Mutating a minibinder against a PadR family regulator

The target is a PadR family transcriptional regulator from the TACK group, possibly just one domain of it.

Target sequence: MAVINAPPGLLKALILKEASRAPLSAIKLIEKIGERTGGIWRPSPGSIYYLTNELESKGFLKKLKVEEERYPKYIITLKGKEELENIVIASKKDILKILTILKLYAEVTEDQNLMQDLENACKNITLI

Starting binder sequence: SPSPAERVYNFLKEVYEASGDMEYTVLLFIVAVEELQEEGDPEKVRQAIEGMRRVQEEYPDADPEAKEEAEEFIEKAEEEAEEEEEENQ

Computed backbone of the complex, before any changes:
């Protein structure tokens, strides 16, 4: 239904996380995100190519040269893993902000179960 | 805060647990050491090696061929680190 703008840093974190599991293919990552979000979010190829180039230039990714393939693959470096950890720490604040905004939706719909679930999630994130 | 050796250990352990692939873990180890060699700091190279050895000890049955590749690389990396320290003194 609604087009969802990606939270700041989410695509960057997904790129780094997937490159820690196997050599990253930008095209396969777009497909994976689309499948995992039920089609709500499909990052543009331009967004991924821009970010992978930036991450490589900063030393967070390293390009694998694959002569037989049309598109490059990337692996994560030690610096890239550390950058991912920084993003994860910062994302807790963003998650709490999103949950707080979602409480307005629970209020408008008068959904007390949803309100309670959101309040519990906020509490659990703060404790962690 | 964790030592540089502990940071490399945590990195490689998380790679292995996420991938299930010791060959890929060794590849990332090799790339990390090559970056440290370019920085010219033999102590960081030795610390990275210590981190990899901890991973090998924790997963002793994982992929004997990958383990052998890591050991061959480690031998060369340790030799280069020793030579670099001699040149700096």
């Amino acid at each position: 239904m609604a087009v969802i703008n990606a939270p700041p840093g989410l695509l960057k974190a997904l790129i780094l996380k997937e490159a820690s599991r196997a050599p990253l293919s930008a095209i396969k990552l777009i497909e994976k995100i689309g499948e995992r979000t039920g089609g709500i979010w499909r990052p543009s190829p331009g967004s991924i190519y821009y970010l992978t180039n930036e991450l490589e230039s900063k030393g967070f990714l390293k390009k694998l040269k694959v002569e037989e393939e049309r598109y490059p693959k990337y692996i994560i470096t030690l610096k890239g893993k550390e950058e991912l950890e920084n993003i994860v720490i910062a994302s807790k604040k963003d998650i709490l902000k999103i949950l707080t905004i979602l409480k307005l939706y629970a209020e408008v719909t008068e959904d007390q179960n949803l309100m309670q679930d959101l309040e519990n999630a906020c509490k659990n994130i703060t404790l962690i | 805060s964790p030592s540089p050796a502990e940071r490399v250990y945590n990195f490689l352990k998380e790679v292995y647990e996420a991938s299930g692939d010791m060959e890929y873990t060794v590849l990332l180890f090799i790339v990390a050491v090559e970056e440290l060699q370019e920085e010219g700091d033999p102590e960081k190279v030795r610390q990275a090696i210590e981190g990899m050895r901890r991973v090998q000890e924790e997963y002793p049955d994982a992929d004997p061929e990958a383990k052998e590749e890591a050991e061959e690389f480690i031998e060369k990396a340790e030799e280069e680190a020793e030579e670099e320290e001699e040149e700096n003194q």

Every structure and binding effect described here is predicted by computation, not measured.

The first design mutates the binder's second helix with Y24L. As predicted, it is a loss for binding. Neither the starting binder nor this variant settles into a reliable pose, so contacts cannot explain the difference. The starting binder remains the incumbent.

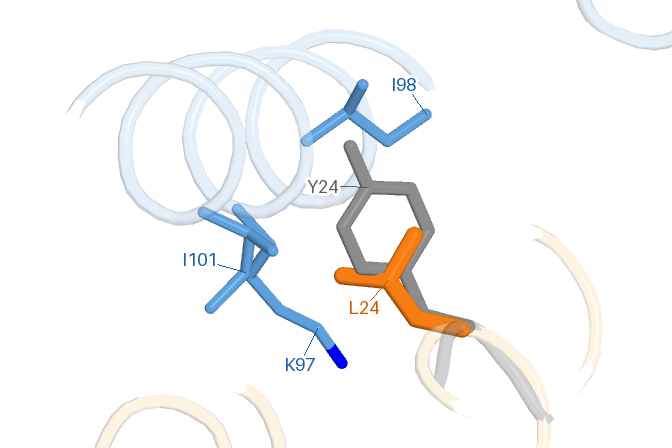
Y24L near target K97, I98 and I101, with the old binder overlaid on the new pose, the old side chain gray, the new one orange and target residues blue. Dashes in these pictures mark polar contacts in a single prediction; a bond that most other predictions lack is treated as absent in the text.

V15P, in the first helix, is a predicted gain for binding. The binder now adopts a defined pose, although P15 only grazes target S20 and R21. So little contact hardly explains the gain; proline, which disrupts helices, may act by reshaping the backbone. This design becomes the incumbent.

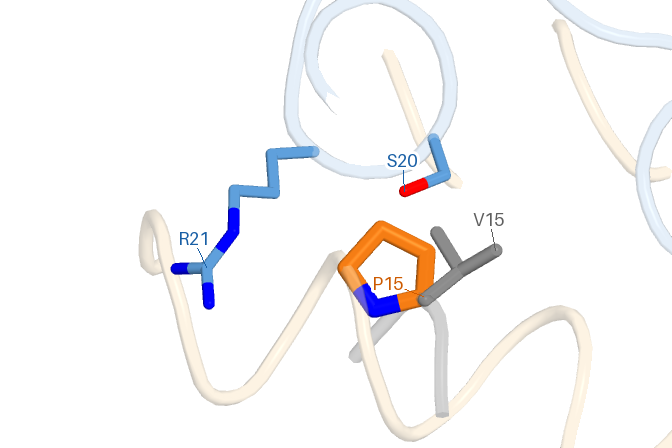
V15P with target S20 and R21.

Consider P15M with Y24W. The pair greatly hurts predicted binding. In the incumbent, binder Y24 hydrogen-bonds to the backbone of target A19 and packs against target A22, P23 and I75. Both replacements are bulkier and the pose dissolves, but neither can be singled out.

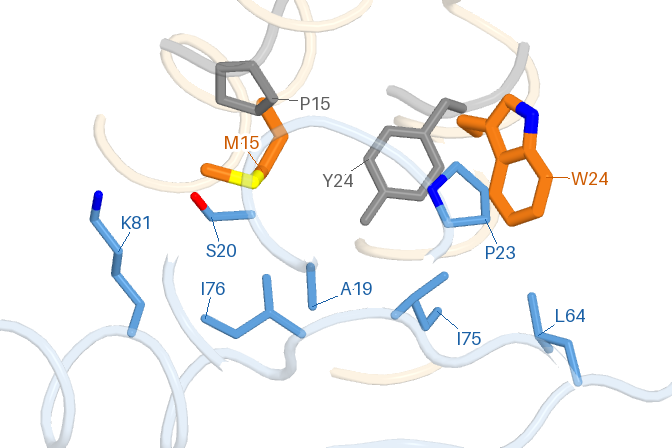
Y24W and P15M with target A19, S20, P23, I75 and neighbors.

With F11L and L27Y, the predicted association seems to hold. The smaller L11 keeps target L78 and K81 but gives up I76 and T77, while Y27 lies against target L64 and I75 as leucine did. Elsewhere, binder E14 gains salt bridges to target K17 and R21, and binder A32 leaves target L78. These shifts may offset one another, and the incumbent stays.

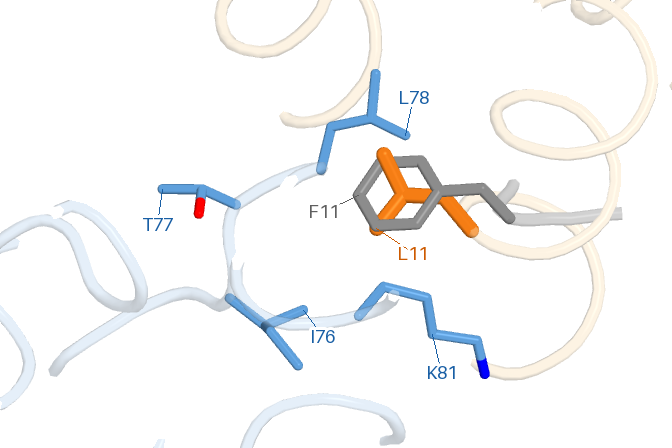
F11L with target I76, T77, L78 and K81.

The combination E14S, L28V and L36V comes out as a large predicted loss, with no reliable pose. Binder E14 had formed a salt bridge with target K81, while L28 and L36 rested on target I75 and L78, respectively. Removing a charge and shortening two hydrophobic side chains could each contribute.

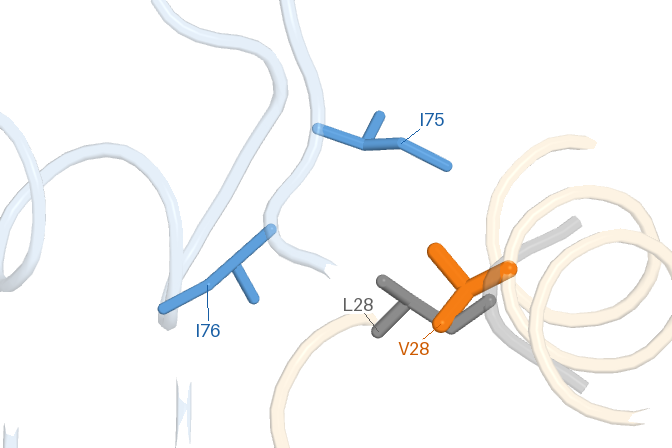
L28V with target I75 and I76.

P15R with Y24I is a heavy loss for predicted binding. The model no longer places the binder with confidence. Arginine brings positive charge near target R21, and isoleucine lacks the ring and hydroxyl that tyrosine offered target A19, A22 and P23. Either change could be responsible.

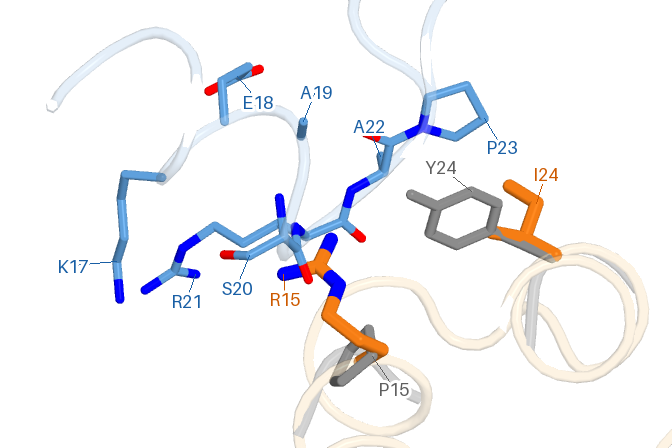
Y24I and P15R, overlaid on the earlier pose, with target K17 through P23.

Take P15M alone. It sharply hurts predicted binding. Proline's faint contact with target S20 and R21 seems too little to account for the vanished pose, which suggests that this particular sequence depends on proline's effect on the backbone.

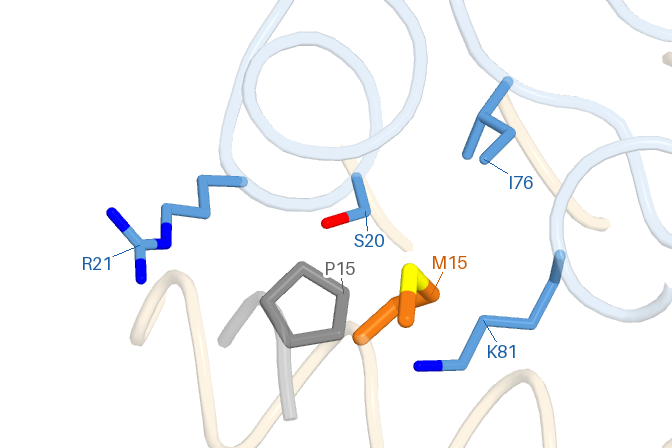
P15M with target S20, R21, I76 and K81.

With L28I, the modelled association appears unchanged. Isoleucine packs on target I75 just as leucine does, so this spot seems to accept either shape of hydrophobic side chain. Binder E14 gains a salt bridge to target K17 and binder A18 meets target R21, while binder V8 loses target L78. The mutation is not kept.

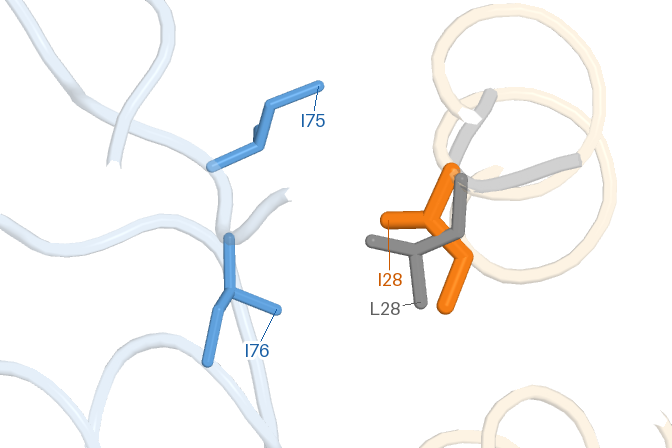
L28I with target I75 and I76.

By the prediction, E35K is a major loss for binding. Binder E35 had packed on target L78 and hydrogen-bonded to the backbone of target L78 and K79. A carboxylate can accept hydrogen bonds from backbone amides, whereas lysine's amino group cannot, which probably explains why no dependable pose remains.

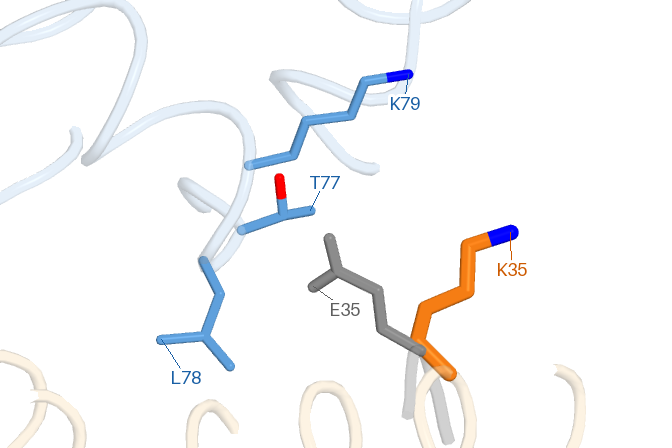
E35K with target T77, L78 and K79.

F11L with G51A is a computed gain for binding. L11 again keeps target L78 and K81 while releasing I76 and T77. Binder E14 adds a salt bridge to target K17 and packs on target S20 and R21, though binder A32 loosens from target L78. Position 51 has no steady target contact, but alanine may stabilize the third helix better than glycine. Neither mutation is tested alone, and both enter the new incumbent.

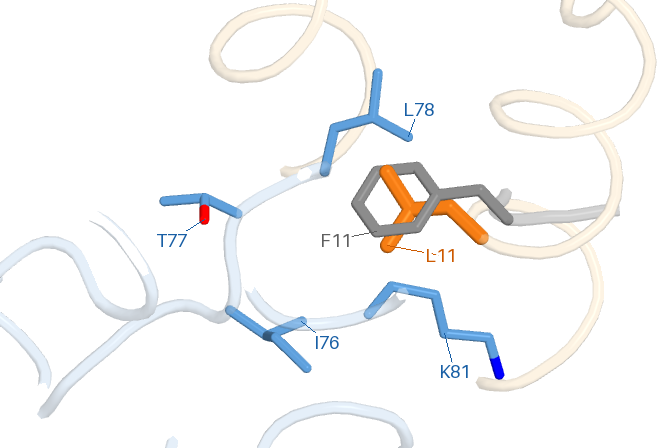
F11L with target I76, T77, L78 and K81.

Now consider A18G, D21E and Y24W. Together they badly hurt predicted binding and leave the pose uncertain. Glycine removes the methyl group that touched target R21, and tryptophan alters the ring that fitted against target R21, A22, P23 and I75. Binder D21, in a loop, had no lasting target contact. The individual effects cannot be separated.

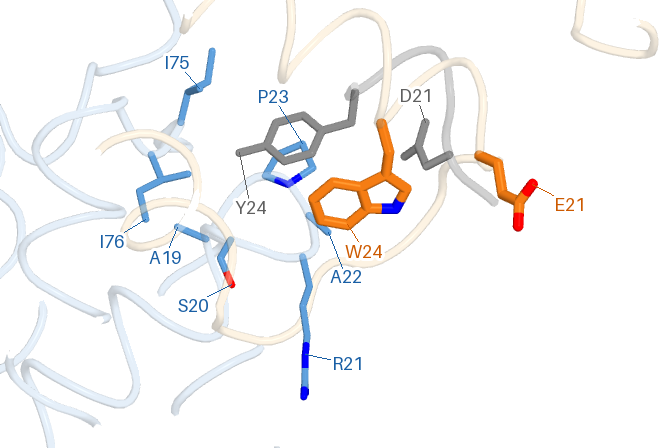
Y24W and D21E, overlaid on the earlier pose, with target A19 through P23, I75 and I76.

With E14Y and Y24F, the predicted association seems to deteriorate severely. In the incumbent, binder E14 forms salt bridges with target K17, R21 and K81 and a hydrogen bond with target S20. Tyrosine cannot supply that negative charge, and F24 lacks the hydroxyl that presumably bonded to target A19. Either loss might undo the pose.

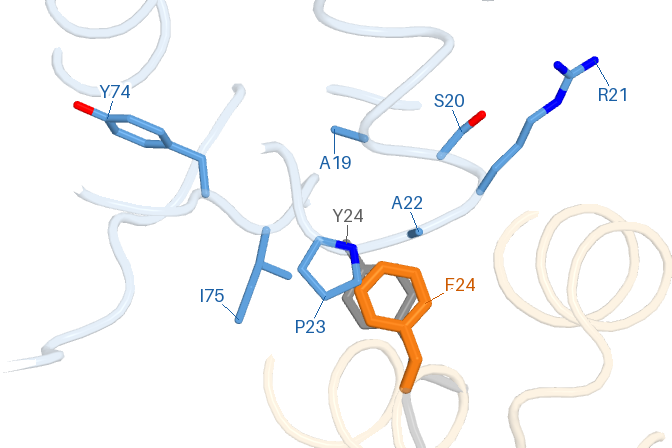
Y24F, overlaid on the earlier pose, with target A19 through P23, Y74 and I75.

The set E14F, P15A and A18I amounts to a large predicted loss. It removes the acid facing the target's basic cluster, replaces the proline and enlarges the side chain against target R21. No convincing pose survives, and any of these changes could be the cause.

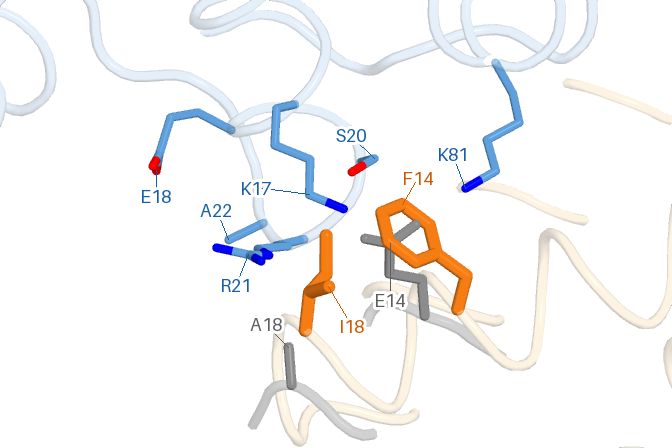
E14F and A18I, overlaid on the earlier pose, with target K17, S20, R21, K81 and neighbors.

R7F with A32L and E35M is a steep loss for modelled binding. Binder R7 had formed a salt bridge with target E82, E35 had bonded to the target backbone, and both packed on target L78, which binder A32 only brushed. The pose is lost, suggesting that extra hydrophobic bulk around target L78 is no substitute for those polar contacts.

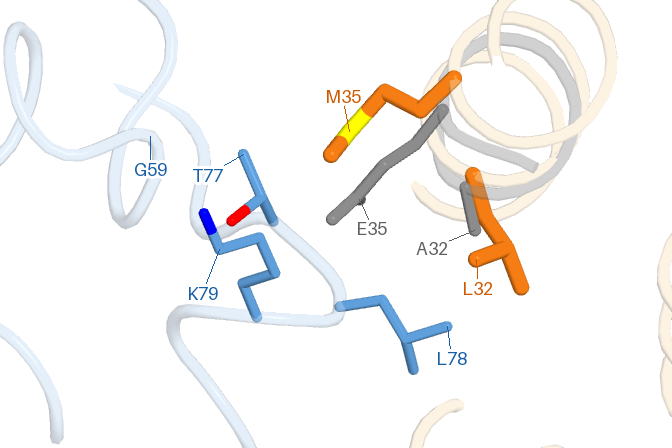
E35M and A32L, overlaid on the earlier pose, with target G59, T77, L78 and K79.

Take P15M again, now in the incumbent carrying L11 and A51. It strongly hurts predicted binding. The light touch on target S20 and R21 gives way to an unresolved pose, so those two mutations are evidently not enough to make proline dispensable.

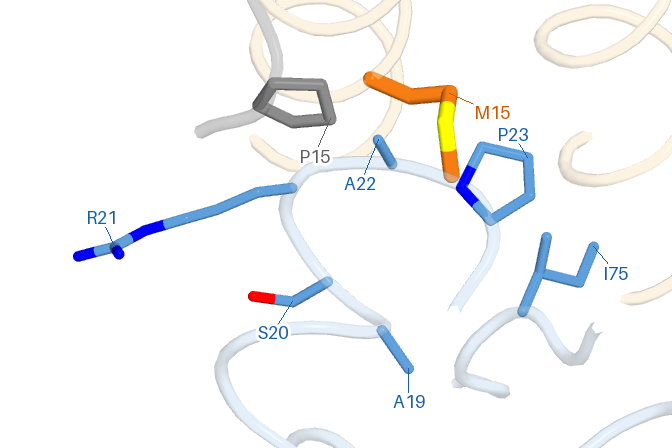
P15M with target A19 through P23 and I75.

With Y24W alone, the computed association seems to deteriorate greatly. Tyrosine had bonded to the backbone of target A19 while nestling against target R21, A22, P23 and I75. The larger indole, with its hydrogen-bond donor placed differently, probably cannot reproduce that fit, and the binder has no reliable placement.

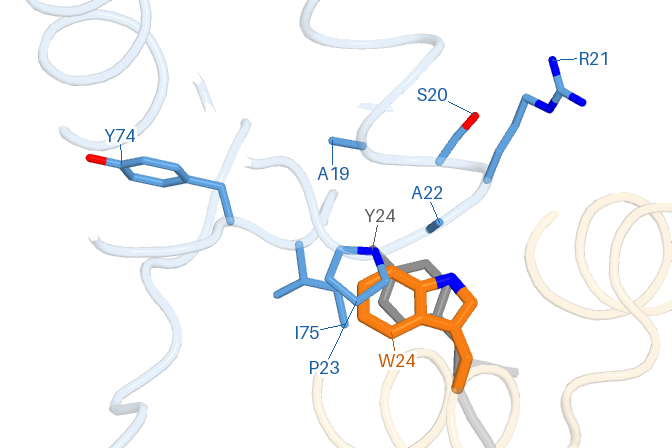
Y24W with target A19 through P23, Y74 and I75.

In the model, A18Y with E35P is a large loss for binding. Tyrosine may crowd target R21, where alanine fitted. Proline removes the bonds to the backbone of target L78 and K79 and may distort the second helix. With no trustworthy pose, both explanations remain open.

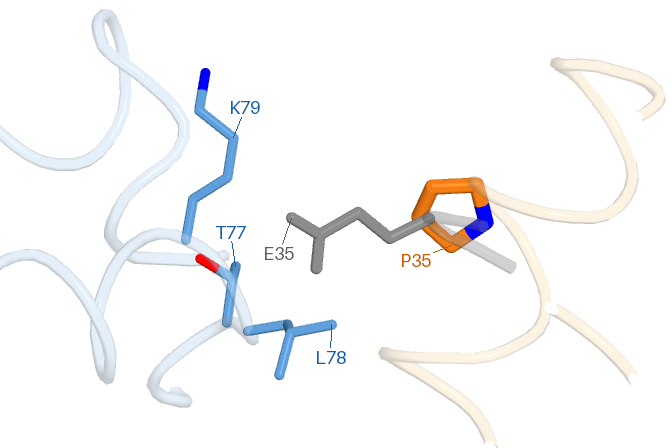
E35P, overlaid on the earlier pose, with target T77, L78 and K79.

L27Y with A32I is a severe predicted loss. Binder L27 had packed on target I75, A32 had skimmed target L78, and the variant has no clear pose. Since Y27 was tolerated earlier, crowding by I32 is the likelier cause, though the surrounding sequence differs.

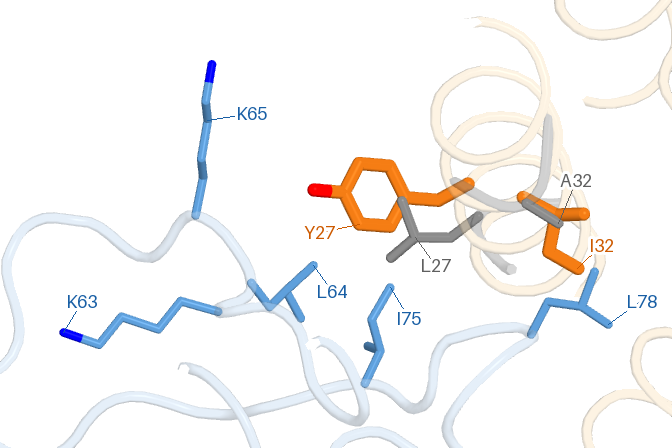
L27Y and A32I with target K63, L64, K65, I75 and L78.

Consider P15M together with I30K and K67F. The combination helps predicted binding. Where proline merely grazed target S20 and R21, methionine packs against both and reaches target A22 and I75. Binder A32 packs on target L78 and binder E35 on target T77, while binder E14 loses its packing on target S20 and R21 and its salt bridge to R21. Positions 30 and 67 have no steady target contact before or after. Yet P15M alone lost the pose in this same incumbent, so one or both partner mutations must matter, perhaps by adjusting how the binder's helices pack. All three are kept.

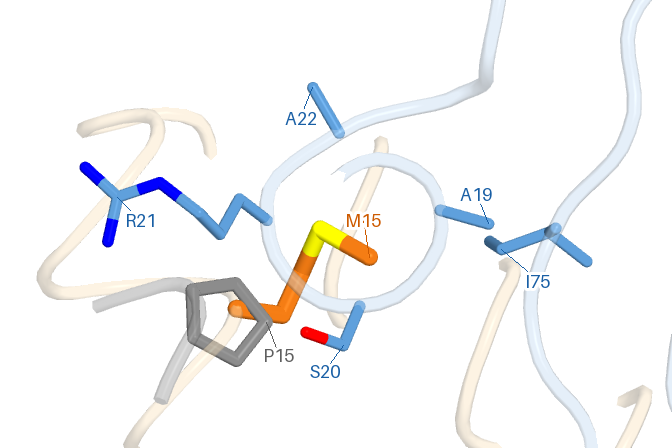
P15M with target A19, S20, R21, A22 and I75.

This design is the best overall. It differs from the start by F11L, V15M, I30K, G51A and K67F, and it has a confidently modelled interface and far better predicted binding.

Final binder sequence: SPSPAERVYNLLKEMYEASGDMEYTVLLFKVAVEELQEEGDPEKVRQAIEAMRRVQEEYPDADPEAFEEAEEFIEKAEEEAEEEEEENQ

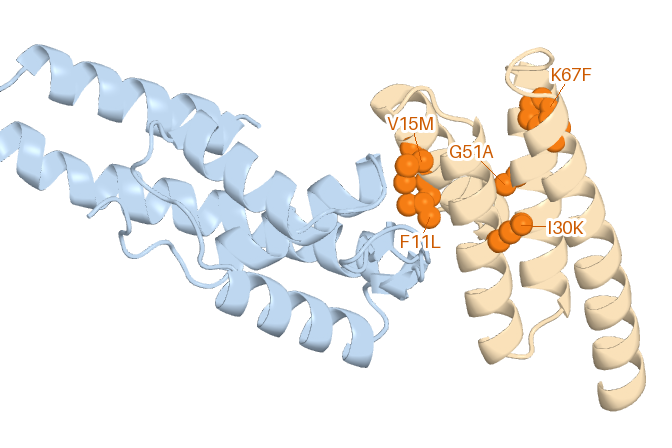
The final complex, with the target pale blue, the binder pale orange and side chains that differ from the start as orange spheres.

For this target, the predictions favor two helices that cover its exposed hydrophobic residues. Binder V8, L11, A32 and L36 gather around target L78. Binder L27 covers target L64 and I75, L28 covers target I75 and I76, and V31 lies against target K62. Leucine and isoleucine serve about equally at position 28. Methionine at position 15 spans target S20, R21, A22 and I75, but is favored only in the company of K30 and F67, neither of which was tried separately.

Around this patch, the predictions favor glutamate at binder position 14 for target K17, S20 and K81, and glutamate at 35 for the backbone of target L78 and K79. Binder R7 also bonds to the backbone of target L78. Tyrosine remains the choice at 24, although in the final complex it only packs on target P23. The clearest mutations to avoid are Y24W and E35K, each sufficient to lose the predicted pose. Removing the charge at 14 or enlarging the alanines at 18 and 32 also looks unfavorable, though that evidence comes only from combined mutations.